Substitutions in a minibinder against a Bifidobacteriaceae L,D-TPase domain protein

The target was an L,D-TPase catalytic domain-containing protein from Bifidobacteriaceae.

Target sequence: MQVNVDLKKQRVYIYANNNLVYTMIVSSGMNNSTPKGDFRIGHRGYHFYNRTEGMGGDYWVGFIGAKYLFHSVPTRANFGDYIVEEAQKLGVPASHGCVRLSVPDANWFYTNIPDGTAVHIE

Starting binder sequence: QKFEITLDEFLILFARYAAIASILAGYSEEEKKKALADFEKTLRKKYGEERGSYFFRLVKKAAKIRKDPLPSFSDDAEAEALLKEVLSA

All structures and effects on binding described here were computed, and none was measured in an experiment.

There was reason to expect that p.Phe73Leu would make binding to the target weaker. Phe73, in a binder loop, formed a backbone-to-backbone hydrogen bond with target Thr23, whereas leucine hardly reached that residue. Since leucine offers the same backbone groups, the aromatic ring may have helped hold the loop in position. The starting design remained the current lead.

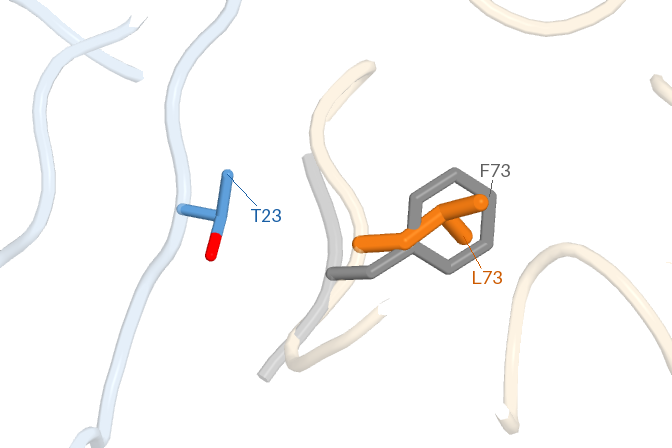
The p.Phe73Leu substitution near target Thr23, with the old side chain in gray, the new one in orange and the target residue in blue. Each close-up shows one of several predicted models, with close polar atoms joined by dashes; the description keeps to bonds found in a majority of the models.

With p.Arg16Glu, predicted binding weakened sharply. Arg16, on binder helix 1, hydrogen-bonded to the backbone of target Gln88 and Leu90 and lay against both residues. The mutant could not be placed reliably on the target. Arginine can donate hydrogen bonds to backbone carbonyls and a charged glutamate side chain cannot, which probably contributed to the loss.

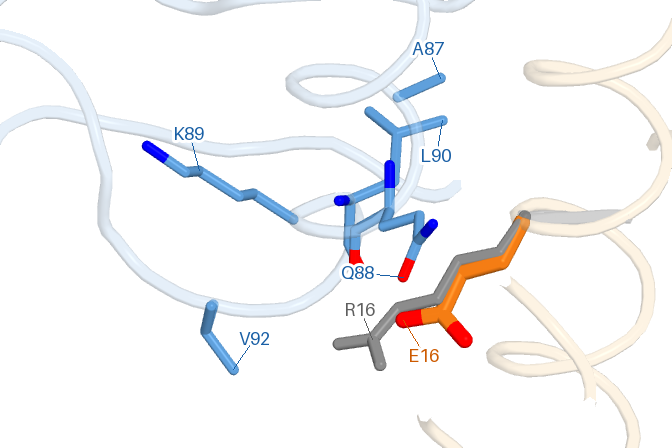
The p.Arg16Glu mutant laid onto the earlier design's pose, near target Gln88 and Leu90.

Set against the current lead, p.Phe39Tyr was predicted to match it. Phe39, on binder helix 2, rested against target Gln88, and tyrosine did the same. Neither the added hydroxyl nor a new contact between binder Pro71 and target Ser102 brought an evident benefit, and phenylalanine was retained.

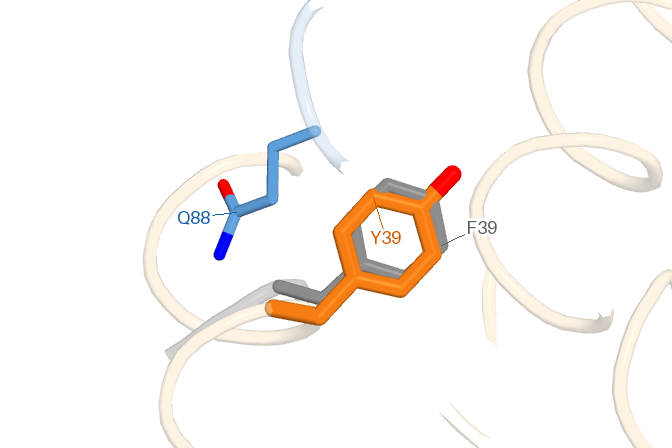
The p.Phe39Tyr substitution beside target Gln88.

If tested, p.Leu11Pro was expected to come out level with the current lead. Leucine and proline at this helix 1 position both only grazed target Arg11 and Ile25. Elsewhere, binder Asp8 lost its salt bridge to target Arg11, while the backbone of binder Ser74 gained a hydrogen bond to target Thr23. These changes may have offset each other, and the substitution was not kept.

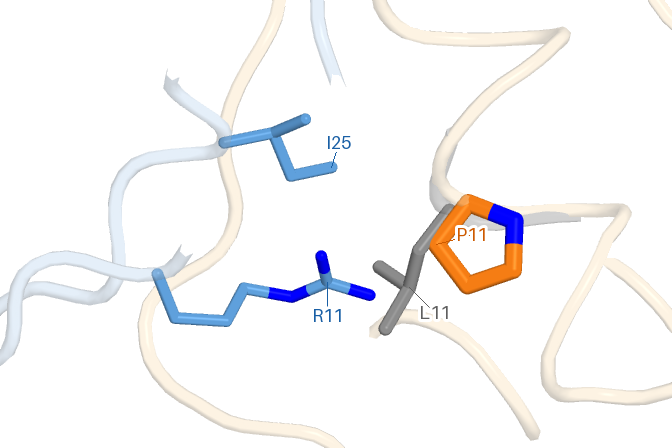
The p.Leu11Pro substitution with target Arg11 and Ile25.

The p.Leu70Phe mutant was predicted to bind about as well as the current lead. Leu70, in the binder loop, touched target Pro104, and the larger phenylalanine reached target Trp108 as well. Binder Pro71 also picked up target Ser102. The extra contact apparently added little, so leucine stayed.

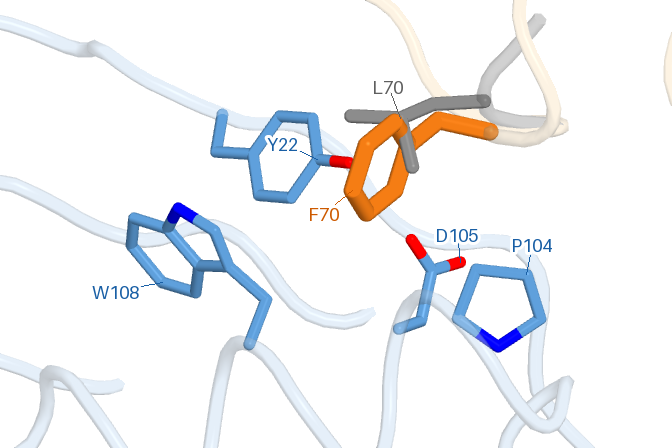
The p.Leu70Phe substitution among target Tyr22, Pro104, Asp105 and Trp108.

There were grounds to expect weaker binding from p.Arg16Ser. Serine still hydrogen-bonded to the backbone of target Gln88 and Leu90, but it no longer packed against Leu90. Nearby on helix 1, binder Leu11, Ile12 and Ala15 gained contacts with target Ile25, Val92 and Leu90, respectively, without making up the difference. This suggested that arginine's length or charge mattered in addition to its hydrogen bonds.

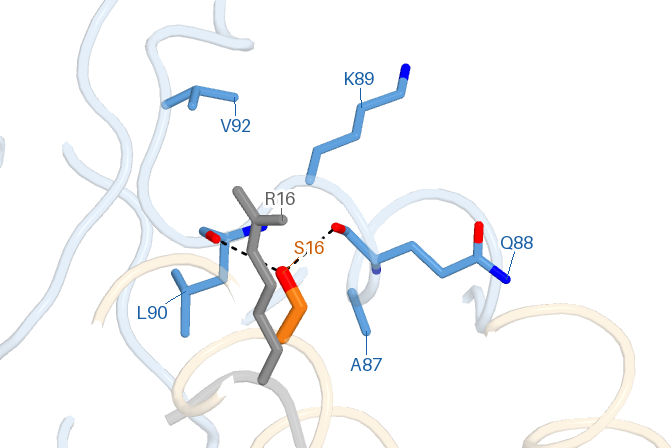
The p.Arg16Ser substitution facing target Gln88, Leu90 and Val92.

With p.Ser74Lys, predicted binding improved. Ser74, in the binder loop, had only skimmed the target strand from Leu20 to Thr23. Lysine settled against target Val21 and made a hydrogen bond from its own backbone to target Thr23. The benefit plausibly came from its long hydrocarbon stem covering the valine and steadying the loop, since no salt bridge appeared. This mutant became the current lead.

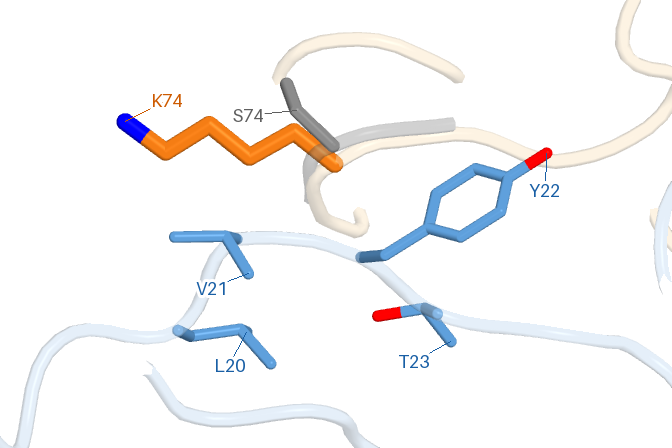
The p.Ser74Lys substitution alongside target Leu20, Val21, Tyr22 and Thr23.

Compared with the current lead, which now carried Lys74, p.Arg16Leu was predicted to underperform by a wide margin. Leucine preserved the packing against target Gln88 and Leu90 but could not hydrogen-bond to their backbone. Binder Ile20 traded target Val84 for Gln88, and binder Ile12 and Ile23 lost contact with target Gly91 and Val73, respectively. Nonpolar bulk alone seemed unable to anchor helix 1 here, and Arg16 was retained.

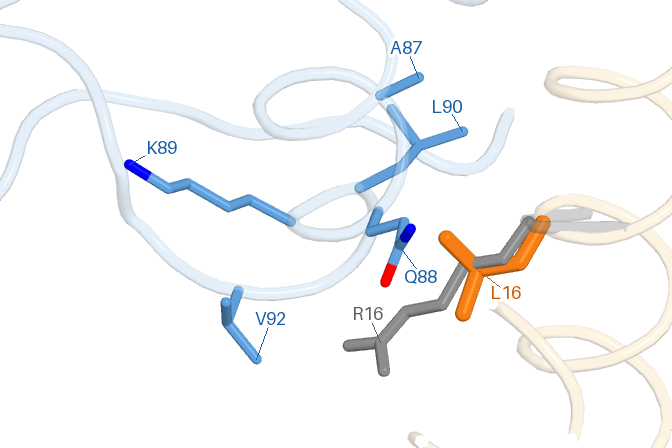
The p.Arg16Leu substitution near target Gln88 and Leu90.

In a test, p.Asp75Tyr would be expected to fall behind the current lead. Asp75, in the binder loop, had only marginal contact with target Leu20 and Thr23, and tyrosine merely brushed Leu20. Such faint contacts did not explain the decline, and the substitution was dropped.

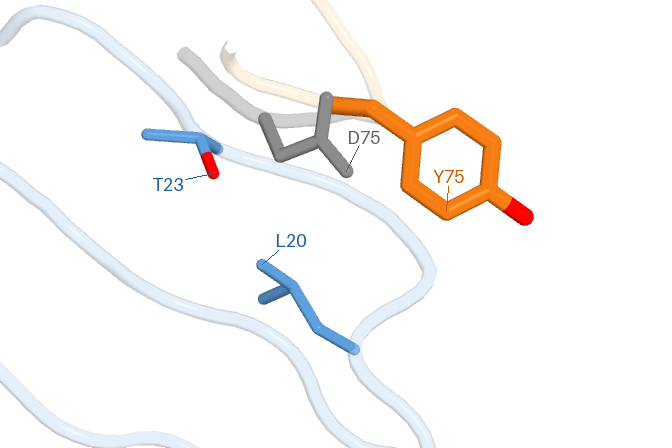
The p.Asp75Tyr substitution with target Leu20 and Thr23.

The p.Arg16Tyr mutant was predicted to bind the target far worse. Where arginine had held the backbone of target Gln88 and Leu90, tyrosine yielded no dependable binding arrangement, so its contacts could not be read. Tyrosine can donate a hydrogen bond, but its rigid ring may have been unable to fit where flexible arginine or small serine could. The current lead was unchanged.

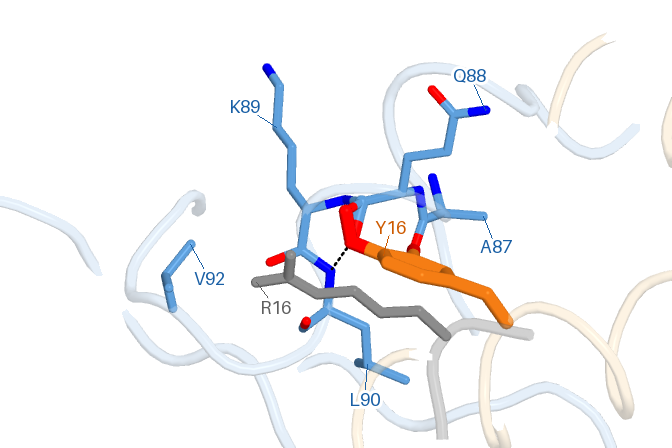
The p.Arg16Tyr substitution with target Ala87 to Leu90 and Val92.

There was reason to expect that p.Leu11Met would strengthen binding. Leu11 on binder helix 1 had scarcely met target Arg11 and Ile25, whereas methionine packed against Ile25. Its longer, unbranched side chain probably reached this hydrophobic strand residue more easily than leucine or proline. The binder loop also adjusted: Pro71 gained target Ser102 and lost target Asp105, while Leu70 let go of target Tyr22 and Pro104. The mutant, carrying p.Leu11Met+p.Ser74Lys, became the current lead.

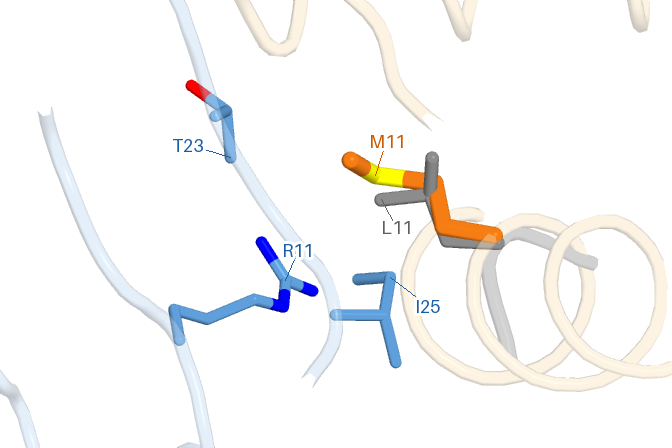
The p.Leu11Met substitution near target Arg11, Thr23 and Ile25.

With p.Lys74Pro, modeled binding weakened. Proline gave up both the packing against target Val21 and the backbone hydrogen bond to target Thr23, leaving only the glancing contact that serine had made. Binder Leu70 regained target Tyr22 and Pro104, and binder Pro71 lost target Ser102. Proline is short, restricts the backbone and lacks an amide hydrogen, any of which could have loosened the loop from the strand. Lys74 was kept.

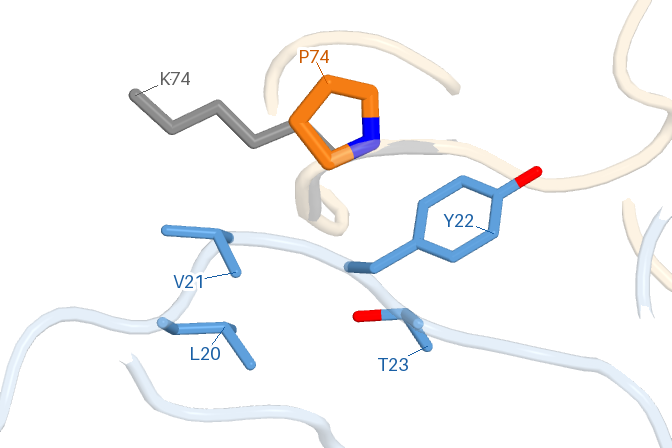
The p.Lys74Pro substitution alongside target Leu20 to Thr23.

Set beside the current lead, p.Lys64Glu was predicted to equal it. Neither residue at this position on binder helix 3 made a lasting contact with the target, which probably explained why reversing the charge mattered so little. Binder Leu70 recovered its contact with target Pro104, but the substitution was not carried forward.

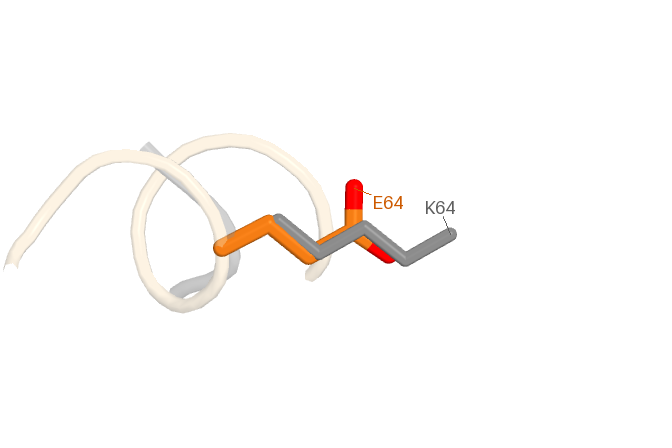
The p.Lys64Glu substitution, with no target residue close enough to be drawn.

If tested, p.Asp76Asn was expected to finish even with the current lead. Neither aspartate nor its neutral counterpart engaged the target steadily from this site on binder helix 4. Binder Leu70 gained target Pro104, while binder Ser72 lost its hydrogen bond to the backbone of target Thr23. The exchange had no apparent net effect, and Asp76 stayed.

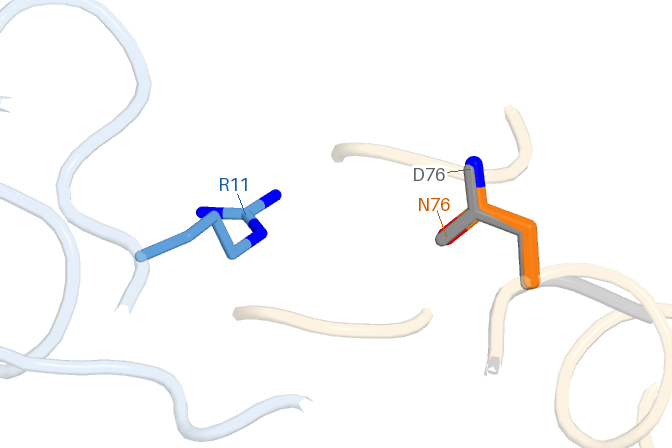
The p.Asp76Asn substitution, shown with target Arg11.

The p.Ile12Trp mutant was predicted to bind the target worse. Ile12, on binder helix 1, sat against Gly91 in a target loop, and tryptophan did likewise without finding another partner. Binder Leu70 again picked up target Pro104. The contacts gave no clear reason for the decline, although the bulky ring may have fitted poorly so close to the target backbone. Isoleucine was retained.

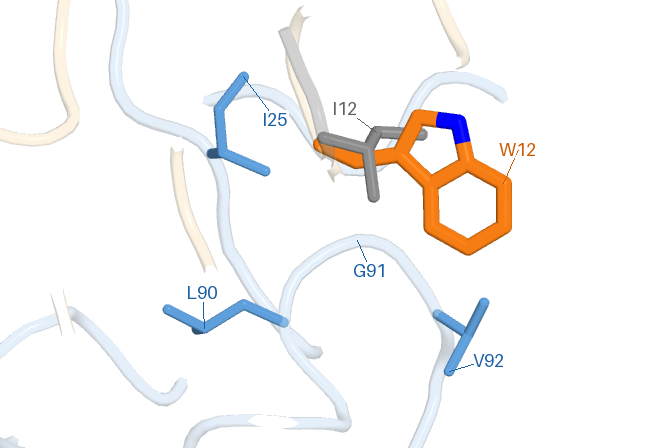
The p.Ile12Trp substitution among target Ile25, Leu90, Gly91 and Val92.

There was reason to expect that p.Phe39Ser would make binding neither stronger nor weaker. On binder helix 2, serine replaced the ring's packing against target Gln88 with a hydrogen bond to the same residue. Binder Ile20 also gained contact with that glutamine, and binder Leu70 with target Tyr22. Glutamine offers both a surface to lean on and polar groups, which may explain why phenylalanine, tyrosine and serine all served. The current lead stood.

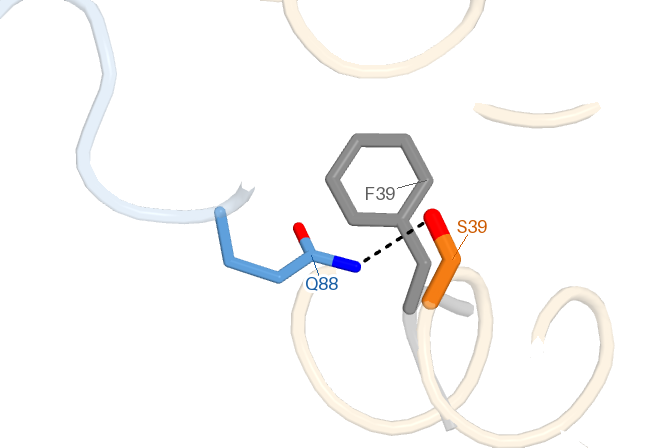
The p.Phe39Ser substitution beside target Gln88.

With p.Pro71Ser, predicted binding held steady. Pro71, in the binder loop, had rested on target Ser102 and Pro104, while serine made no persistent contact. Binder Ile23 also lost target Val103, and binder Ser72 lost both its packing against target Tyr22 and its hydrogen bond to the backbone of target Thr23. The contacts did not explain why these losses were tolerated, and the substitution was not adopted.

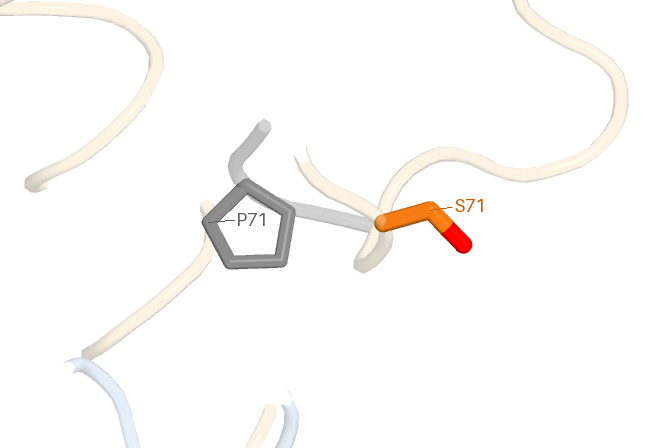
The p.Pro71Ser substitution, with the old binder laid onto the new pose and no target residue close enough to be drawn.

The best design overall was p.Leu11Met+p.Ser74Lys. It was predicted to bind far better than the starting design, and its interface was modeled with confidence.

Final binder sequence: QKFEITLDEFMILFARYAAIASILAGYSEEEKKKALADFEKTLRKKYGEERGSYFFRLVKKAAKIRKDPLPSFKDDAEAEALLKEVLSA

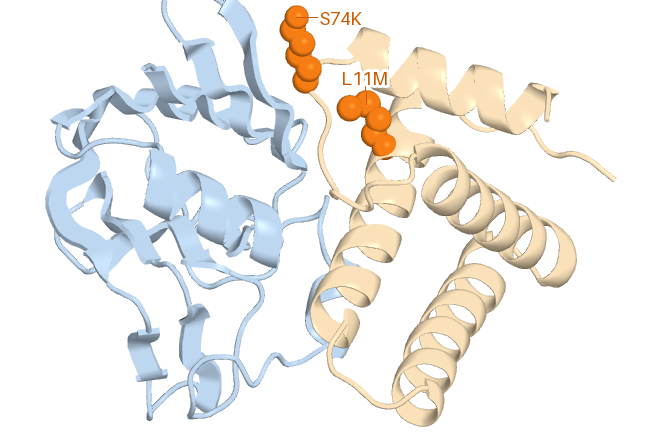
The whole final complex, with the target in pale blue, the binder in pale orange and the side chains of p.Leu11Met+p.Ser74Lys as orange spheres.

Taken together, the predictions favored a binder that held this target mainly through helix 1 and the loop spanning binder positions 71 to 74. Binder position 16 was the most sensitive site examined and called for arginine, which both hydrogen-bonded to the backbone of target Gln88 and Leu90 and packed against them. Around it, the preferred side chains were a flexible, hydrophobic methionine at binder position 11, reaching target Ile25, and isoleucine over tryptophan at position 12. In the binder loop, the predictions favored an aromatic Phe73 and a long Lys74, with both backbones bonded to target Thr23 and the lysine lying on target Val21.

Several other contacts completed the modeled interface, although their importance was never probed by substitution. Binder Asp8 formed a salt bridge with target Arg11, binder Thr42 hydrogen-bonded to target Gln88, and binder Ser72 to target Thr23 and Asp105. Binder Ala15, Ile20, Ser22 and Ile23 covered a largely nonpolar surface made of target Ile25, Tyr82, Val84, Val103 and Pro104.

The predictions argued most strongly against glutamate, leucine or tyrosine at binder position 16. They also disfavored serine there, tryptophan at 12, leucine at 73, proline at 74 and tyrosine at 75. Binder positions 39, 64, 70, 71 and 76 tolerated the substitutions tried but offered no predicted gain in binding.